A tyrosine sits in a loop at one end of the binding site on this target, an acyloxyacyl hydrolase from Desulfonatronum. The starting minibinder, 78 residues long, flanks that ring with two helices that also lie across a largely hydrophobic sheet. All structures and binding effects here come from computation, not experiment.

Target: MFADEHGIEAEPTPPSPAWFSFPATPDFTQRVSLYAGKYTTQSMGDTATFWSVDFEENHLVALAYARDMLDLAYDLRLGPEIGVAARFGCRWSAEIWAGAALRHRGVVLFNRLRLEPAFTLGLSWIHNSIGIERNREETQDGDATWLVYLGPELAFSLPQYPQWAIFYRLHHRSGAFRTFGNLKGGHNANTIGLRYNF

Starting binder and first baseline: DDDDDDDDDDDDDDEEEFELAMFKLAAEVIQLQVSAREQRADGGGDGGPDHDHEDRFQSFYIFLKMVMFILMFALAQQ

Folding the sequences together gives this model.
């Protein structure tokens, strides 16, 4: 490659392989996300042990808004997120959370797919405990109403359509070393969602 | 009810590992932001080619750590 046959300026090698590049698209600062998923943490007999089929299945649908407020070094963006969710199965429950979202602008792989990791850390309020939350309130003498929210996520988008993304998020609530609600243990849901950036 | 060997629901260990990892990541991000500010104040205000390469390496390193952490946690919760 560095030897040339014509004596002309050697053609430049790419500065890096085409495996990845940093995004050149406009930096959208706001996003609305709609996601749904299923809880991985189960409890037996939350309402009535011998009436349950072994395990309670619980699901979640959520809507979130976030915006970037700070441009940090190394392609990081920081700003608030607020969200609402309906959680349901044997019974239903409403959730509201708010926190700080830290995201990386991501990397474009093979000039085809943009991958953006992010984390949200904040507080979550529920009107009614469900599943293992309810069981833990009794067994640990606690209160799941206010817990720490964590939302690690990976978002996938096409560079030619930068306003749209599909993402995976772990929707997680915990007492954070019994600091909140005198509870130990996380309540986790695997979720997939659709995002509109603007 | 079970003795102690909760194979899937050892929530205390998993939660502590995840929360510790989040705190470590947050601390590392803060340290990198402080270092970036010090380089701007110390370096005379321009980013030469070596600074651009270091910034890109640091950005890619943070990207990889965030991706790997999210993947590791997601796999552990299955």

## Step 1: Q39L+F63A+F73M

Binder Phe63 lies against the target's His104, Gly106, Val107, Leu115 and Pro117. Binder Phe73 touches target Leu170, while Gln39 has no stable partner. Predicted affinity falls. The pose shifts, Ala63 reaches only His104, and Met73 moves to target Pro152. The lost ring is a tempting explanation, but three simultaneous mutations leave the cause open.

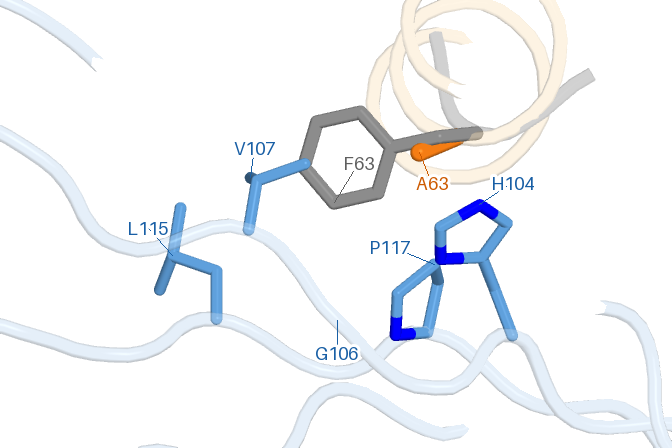
F63A beside target His104, Val107, Leu115 and Pro117, with the old side chain gray, the new one orange and target residues blue. Each close-up shows one of several predicted models, with close polar atoms joined by dashes; the text counts only contacts that most of the models share.

## Step 2: F18Y+Q58K+S59Y+F60V

Binder Ser59 hydrogen-bonds to the target's Asp75, His104 and Tyr74 backbone. Binder Gln58 touches that tyrosine, Phe60 meets target Phe20 and Val107, and Phe18 is free. The variant underperforms in silico. Tyr59 still contacts the loop but makes none of serine's hydrogen bonds, a likely cost that bulk does not repay.

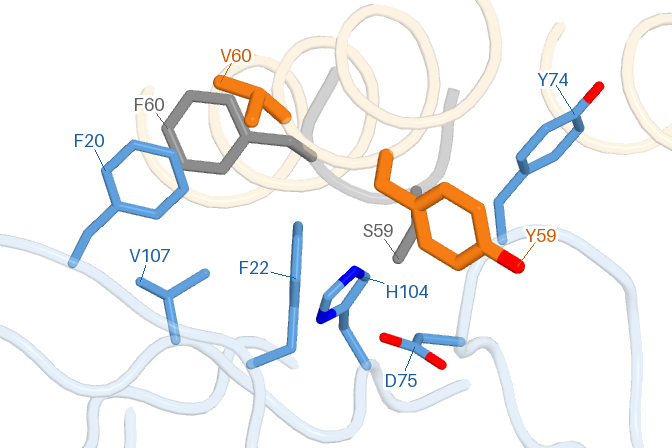
S59Y and F60V with target Phe20, Phe22, Tyr74, Asp75, His104 and Val107.

## Step 3: F18L+Q58L+S59F+F69Y

Binder positions 18, 58 and 59 change again, along with Phe69, which rests on target Phe119. The predicted effect is negative. The pose shifts, and Leu58 and Tyr69 lack steady contacts. Phe59 has no hydroxyl to offer, so the missing hydrogen bonds are again a plausible cause.

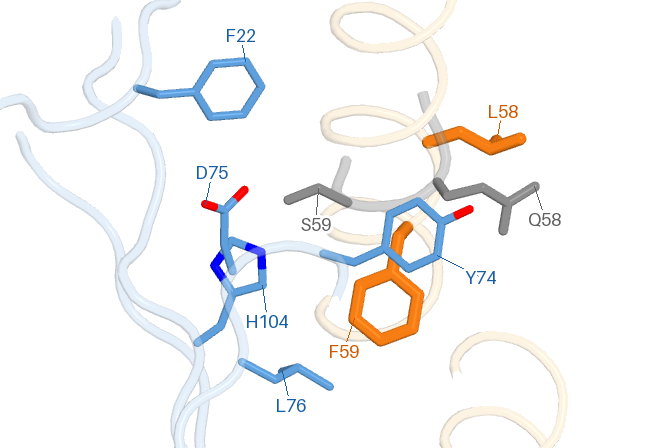
S59F and Q58L with target Tyr74, Asp75, Leu76 and His104.

## Step 4: F60M+F63S+I70V

Besides the binder's Phe60 and Phe63, this step alters Ile70, which sits among target Pro117, Phe119 and residues 152 to 154. Predicted affinity is essentially unchanged, so the baseline stands. Val70 keeps all those partners except Pro117. Ser63 touches only His104, which suggests that losing this ring cannot by itself explain step 1.

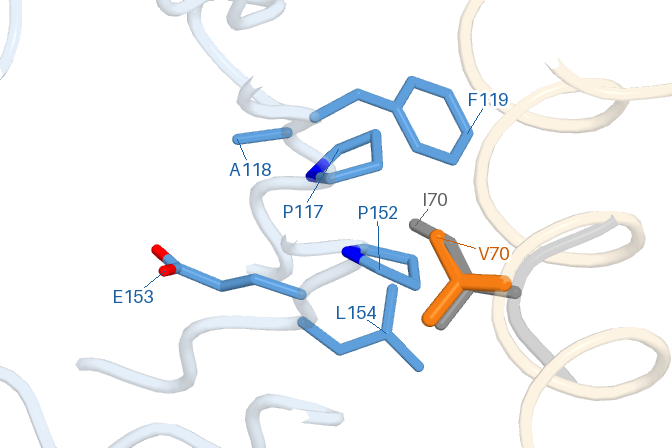
I70V among target Pro117, Phe119, Pro152, Glu153 and Leu154.

## Step 5: Q58I+F60A+V67T

On the binder's second helix, Gln58 meets target Tyr74, Phe60 meets Phe20 and Val107, and Val67 meets Pro117 and Leu154. The combination is predicted to stabilize the complex and becomes the baseline. Ile58 retains Tyr74, Thr67 retains Leu154, and Ala60 merely grazes target Phe22. Isoleucine may suit the aromatic ring better than glutamine does, although no mutation can be credited separately.

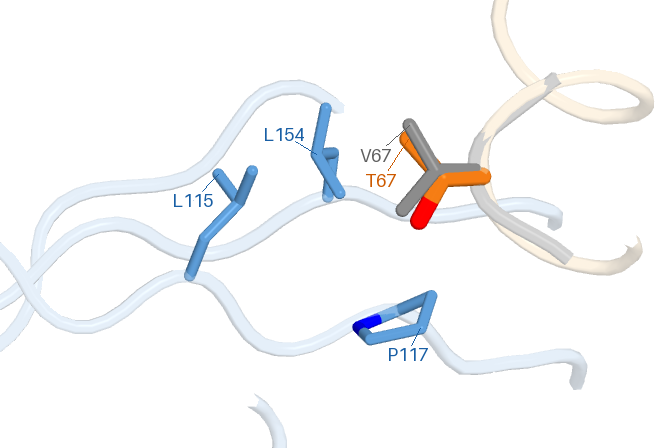
V67T near target Leu115, Pro117 and Leu154.

## Step 6: I70T+F73M+A74T

The binder's Ile70, Phe73 and Ala74 cover the sheet around target Pro152, Leu170 and Tyr168, respectively. The variant draws level in the prediction and is not kept. Met73 preserves the ring's contacts. Thr70 gives up target Pro117 and Phe119, while Thr74 hydrogen-bonds to Tyr168, so losses and gains may cancel.

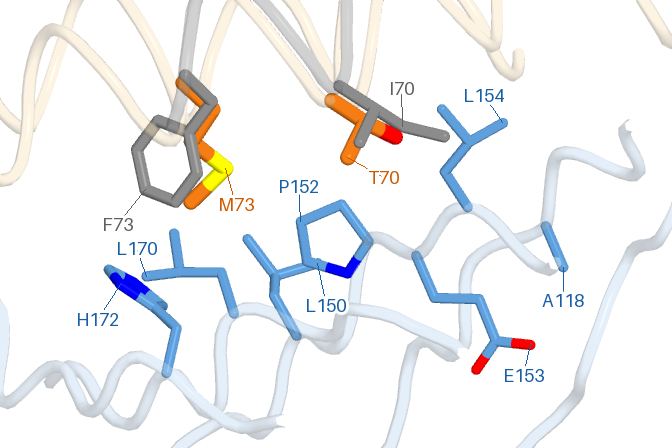
I70T and F73M with target Pro152, Glu153, Leu170 and His172.

## Step 7: F23M+L32A+Q33A+F69H

Binder Leu32 touches target Tyr74, Gln33 hydrogen-bonds to the target's Ala73 backbone, Phe69 rests on Phe119, and Phe23 has no steady partner. This design comes out ahead in the prediction and is the new baseline.

Ala33 still touches target Leu72 and Ala73, but the other new side chains make little contact. Elsewhere, binder Glu16, Met22 and Ala26 gain the target's Phe177 backbone, Pro152 and Phe119, respectively. Smaller side chains may let the first helix settle more snugly.

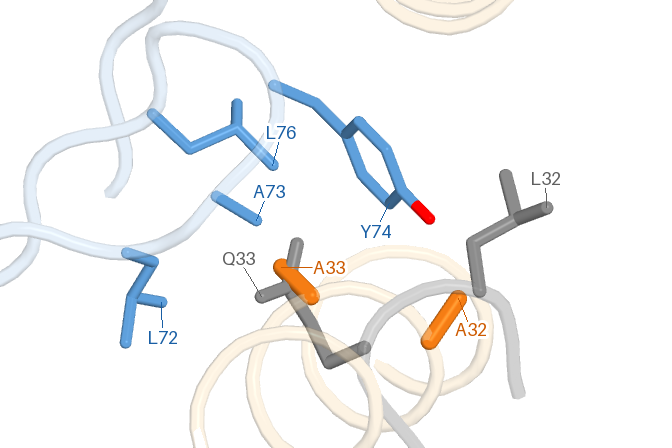
Q33A and L32A beside target Leu72, Ala73, Tyr74 and Leu76.

## Step 8: D55E+I70T+Q77A

Binder Asp55 touches target Tyr74, Ile70 lies on Pro117 and residues 152 to 154, and Gln77 hydrogen-bonds to Asn188. Predicted affinity falls sharply. The pose shifts, Ala77 loses that bond, and Thr70 contacts only Phe119 and Pro152. Weakened packing at both ends of the second helix may be responsible.

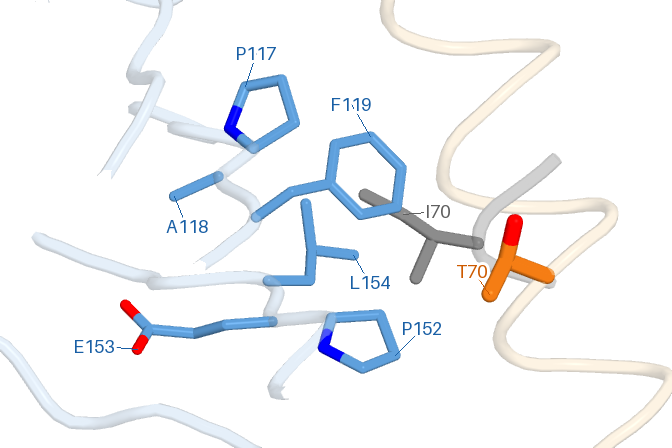
I70T with target Pro117, Phe119, Pro152, Glu153 and Leu154.

## Step 9: D5E+K65L+M68T

None of the binder's Asp5, Lys65 or Met68 steadily touches the target. The predicted effect is neutral, and the baseline stays. The replacements make no lasting contacts either, as expected for positions outside the interface.

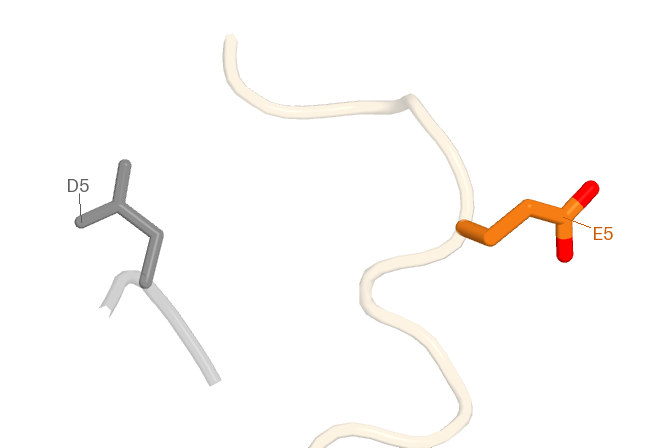
D5E, with the old binder laid onto the new pose and no target residue near enough to draw.

## Step 10: D55E+I70T+A74T

Two mutations from step 8 return, joined by one at binder Ala74, which touches target Tyr168. The set is predicted to destabilize the complex greatly. In a shifted pose, Thr70 keeps only Pro152, and Thr74 fails to form its step 6 hydrogen bond. Since Gln77 is intact, suspicion falls on the shared D55E and I70T.

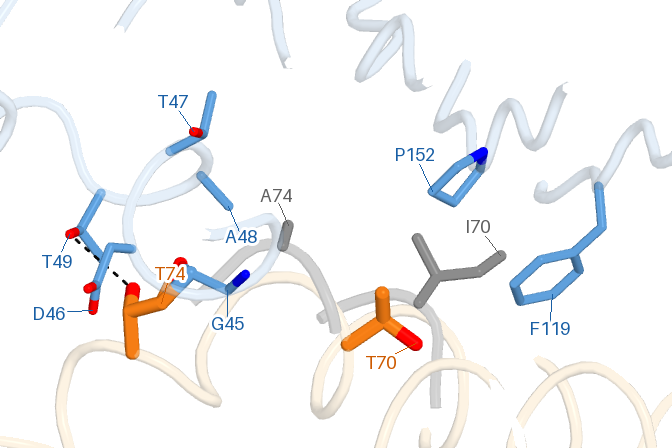
I70T and A74T with target residues 45 to 49, Phe119 and Pro152.

## Step 11: E19G+S59A+I62V+Q78M

Binder Glu19 hydrogen-bonds to target His172 and Ser174, Ser59 to the Tyr74 loop and His104, and Gln78 to Asn190. Binder Ile62 leans on Tyr74 and Leu76. The variant comes out far behind in the prediction. All those hydrogen bonds vanish, Val62 loses contact, Met78 finds target Thr40, and the pose shifts. Removing several polar anchors at once probably matters, and glycine may also loosen the helix.

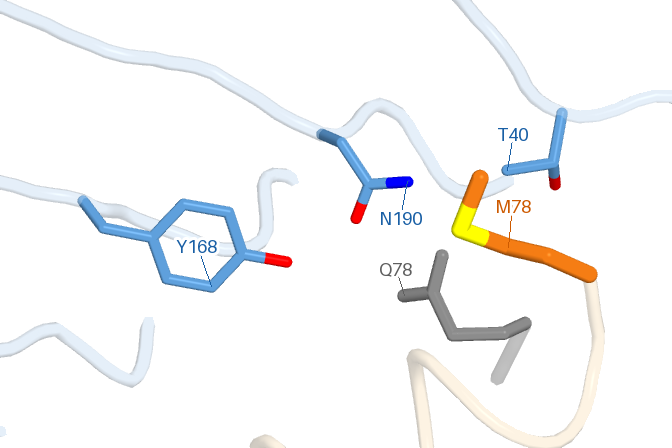
Q78M near target Thr40, Tyr168 and Asn190.

## Step 12: V29I+D46E+F63V+Q77S

Binder Val29 touches target Leu76, Phe63 covers the patch around Val107, Gln77 bonds to Asn188, and Asp46 is free. Predicted affinity holds steady, leaving the baseline in place. Ile29 switches to target Leu102, Val63 keeps His104, Val107 and Pro117, and Ser77 touches Asn188 without bonding to it. Neither the ring nor that bond appears essential.

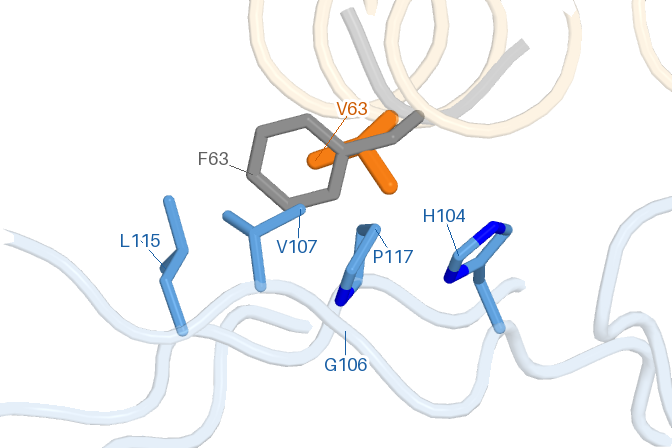
F63V with target His104, Gly106, Val107, Leu115 and Pro117.

## Step 13: A33L+F63V+T67V+I70T

Binder Ala33 sits against target Leu72 and Ala73, while Phe63, Thr67 and Ile70 line the sheet from Val107 to Leu154. The design badly underperforms in silico. Leu33 and Val67 add contacts, but Thr70 loses Pro117, and the first helix lets go of target Leu76 and its Phe177 bond. Leucine may crowd the loop. I70T, although tolerated in step 6, also recurs in three large predicted losses on this baseline.

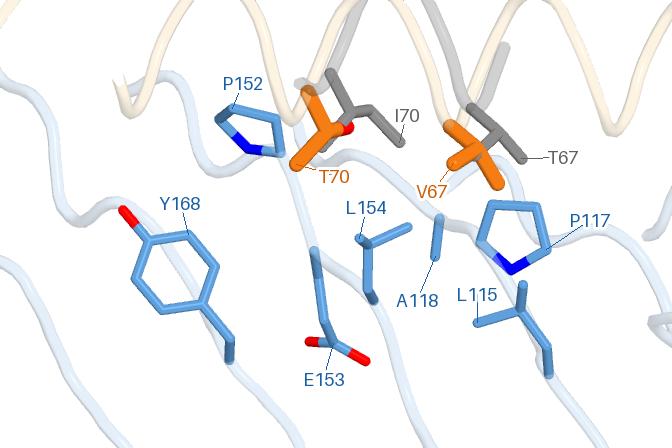
I70T and T67V with target Leu115, Pro117, Pro152 and Leu154.

## Step 14: E15I+A32L+A33G+S59N

Binder Glu15 bonds to the target's Gly186 backbone, Ala32 and Ala33 lie by residues 72 to 74, and Ser59 holds its hydrogen-bond network. The prediction is a tie, and the baseline remains. Gly33 forms a backbone hydrogen bond with target Ala73. Asn59 still bonds to Asp75 and His104, which may be why it is tolerated where aromatic residues and alanine seem not to be.

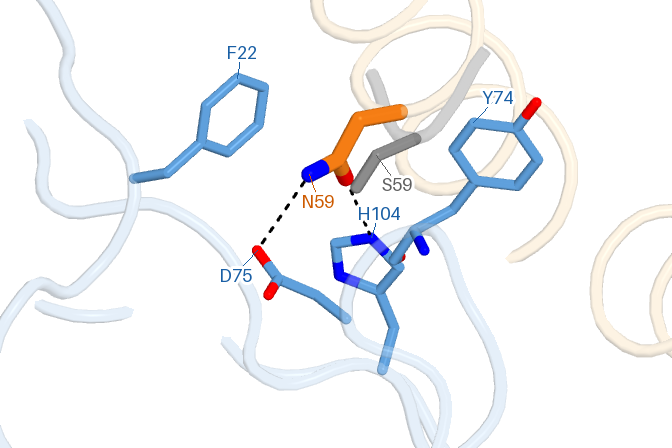
S59N with target Phe22, Tyr74, Asp75 and His104.

## Step 15: R56E+I58V+S59P

Binder Arg56 rests on target Phe22, while Ile58 and Ser59 meet Tyr74. The predicted effect is strongly negative. The pose shifts, Glu56 only brushes Phe22, Val58 loses contact, and Pro59 makes no hydrogen bonds. Proline also lacks a backbone NH and probably distorts the helix.

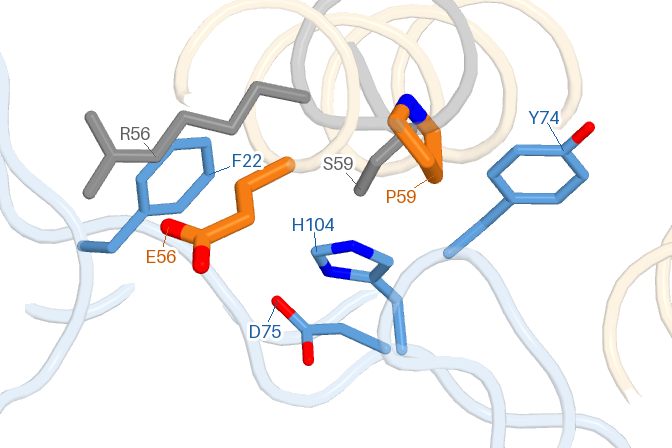
S59P and R56E with target Phe22, Tyr74, Asp75 and His104.

## Step 16: E15L+M23E+A33W

Binder Glu15 bonds to target Gly186, Met23 skims Leu121, Val148 and Leu150, and Ala33 touches Leu72 and Ala73. Predicted affinity falls steeply. The binder adopts a different pose, in which neither Glu23 nor Trp33 has a steady partner. Tryptophan may not fit beside the loop, and glutamate is a poor match for a nonpolar patch.

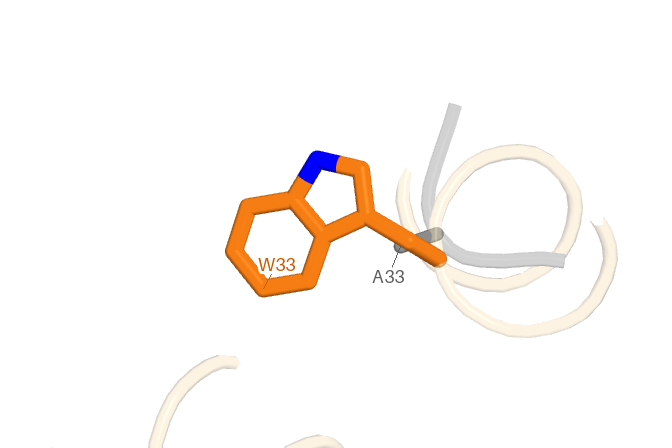
A33W, with the old binder laid onto the new pose and no target residue close enough to show.

## What the target wants

The best design is that of step 7, which combines Q58I+F60A+V67T with F23M+L32A+Q33A+F69H. It outperforms the start in silico and has a confidently predicted interface.

Final binder: DDDDDDDDDDDDDDEEEFELAMMKLAAEVIQAAVSAREQRADGGGDGGPDHDHEDRFISAYIFLKMTMHILMFALAQQ

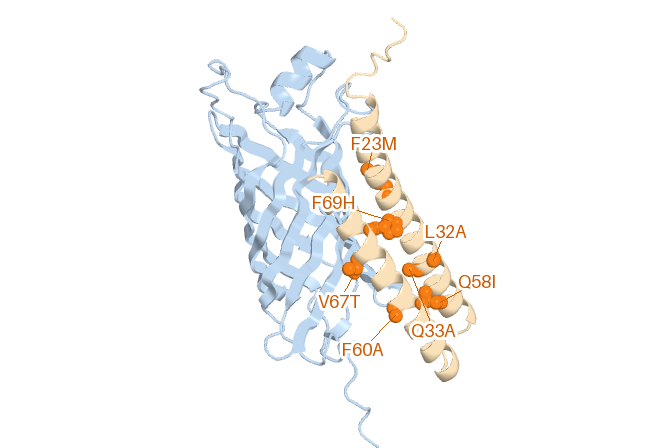
The final complex, with the target pale blue, the binder pale orange and side chains that differ from the start as orange spheres.

The predictions favor a compact hydrogen-bonding residue at binder position 59, serine or asparagine, facing target Asp75 and His104. Around target Tyr74, they favor isoleucine at binder positions 58 and 62 and a small residue at 33. On the sheet, binder position 70 does best as isoleucine or valine, and 73 accepts phenylalanine or methionine. Binder Glu19, which bonds to target His172 and Ser174, looks worth keeping, while positions 60 and 63 need not be aromatic.

The predictions argue against aromatics, alanine or proline at binder position 59 and bulk at 33, and for caution with threonine at 70 and glutamate at 55. Because every step combines mutations, each of these preferences is an inference.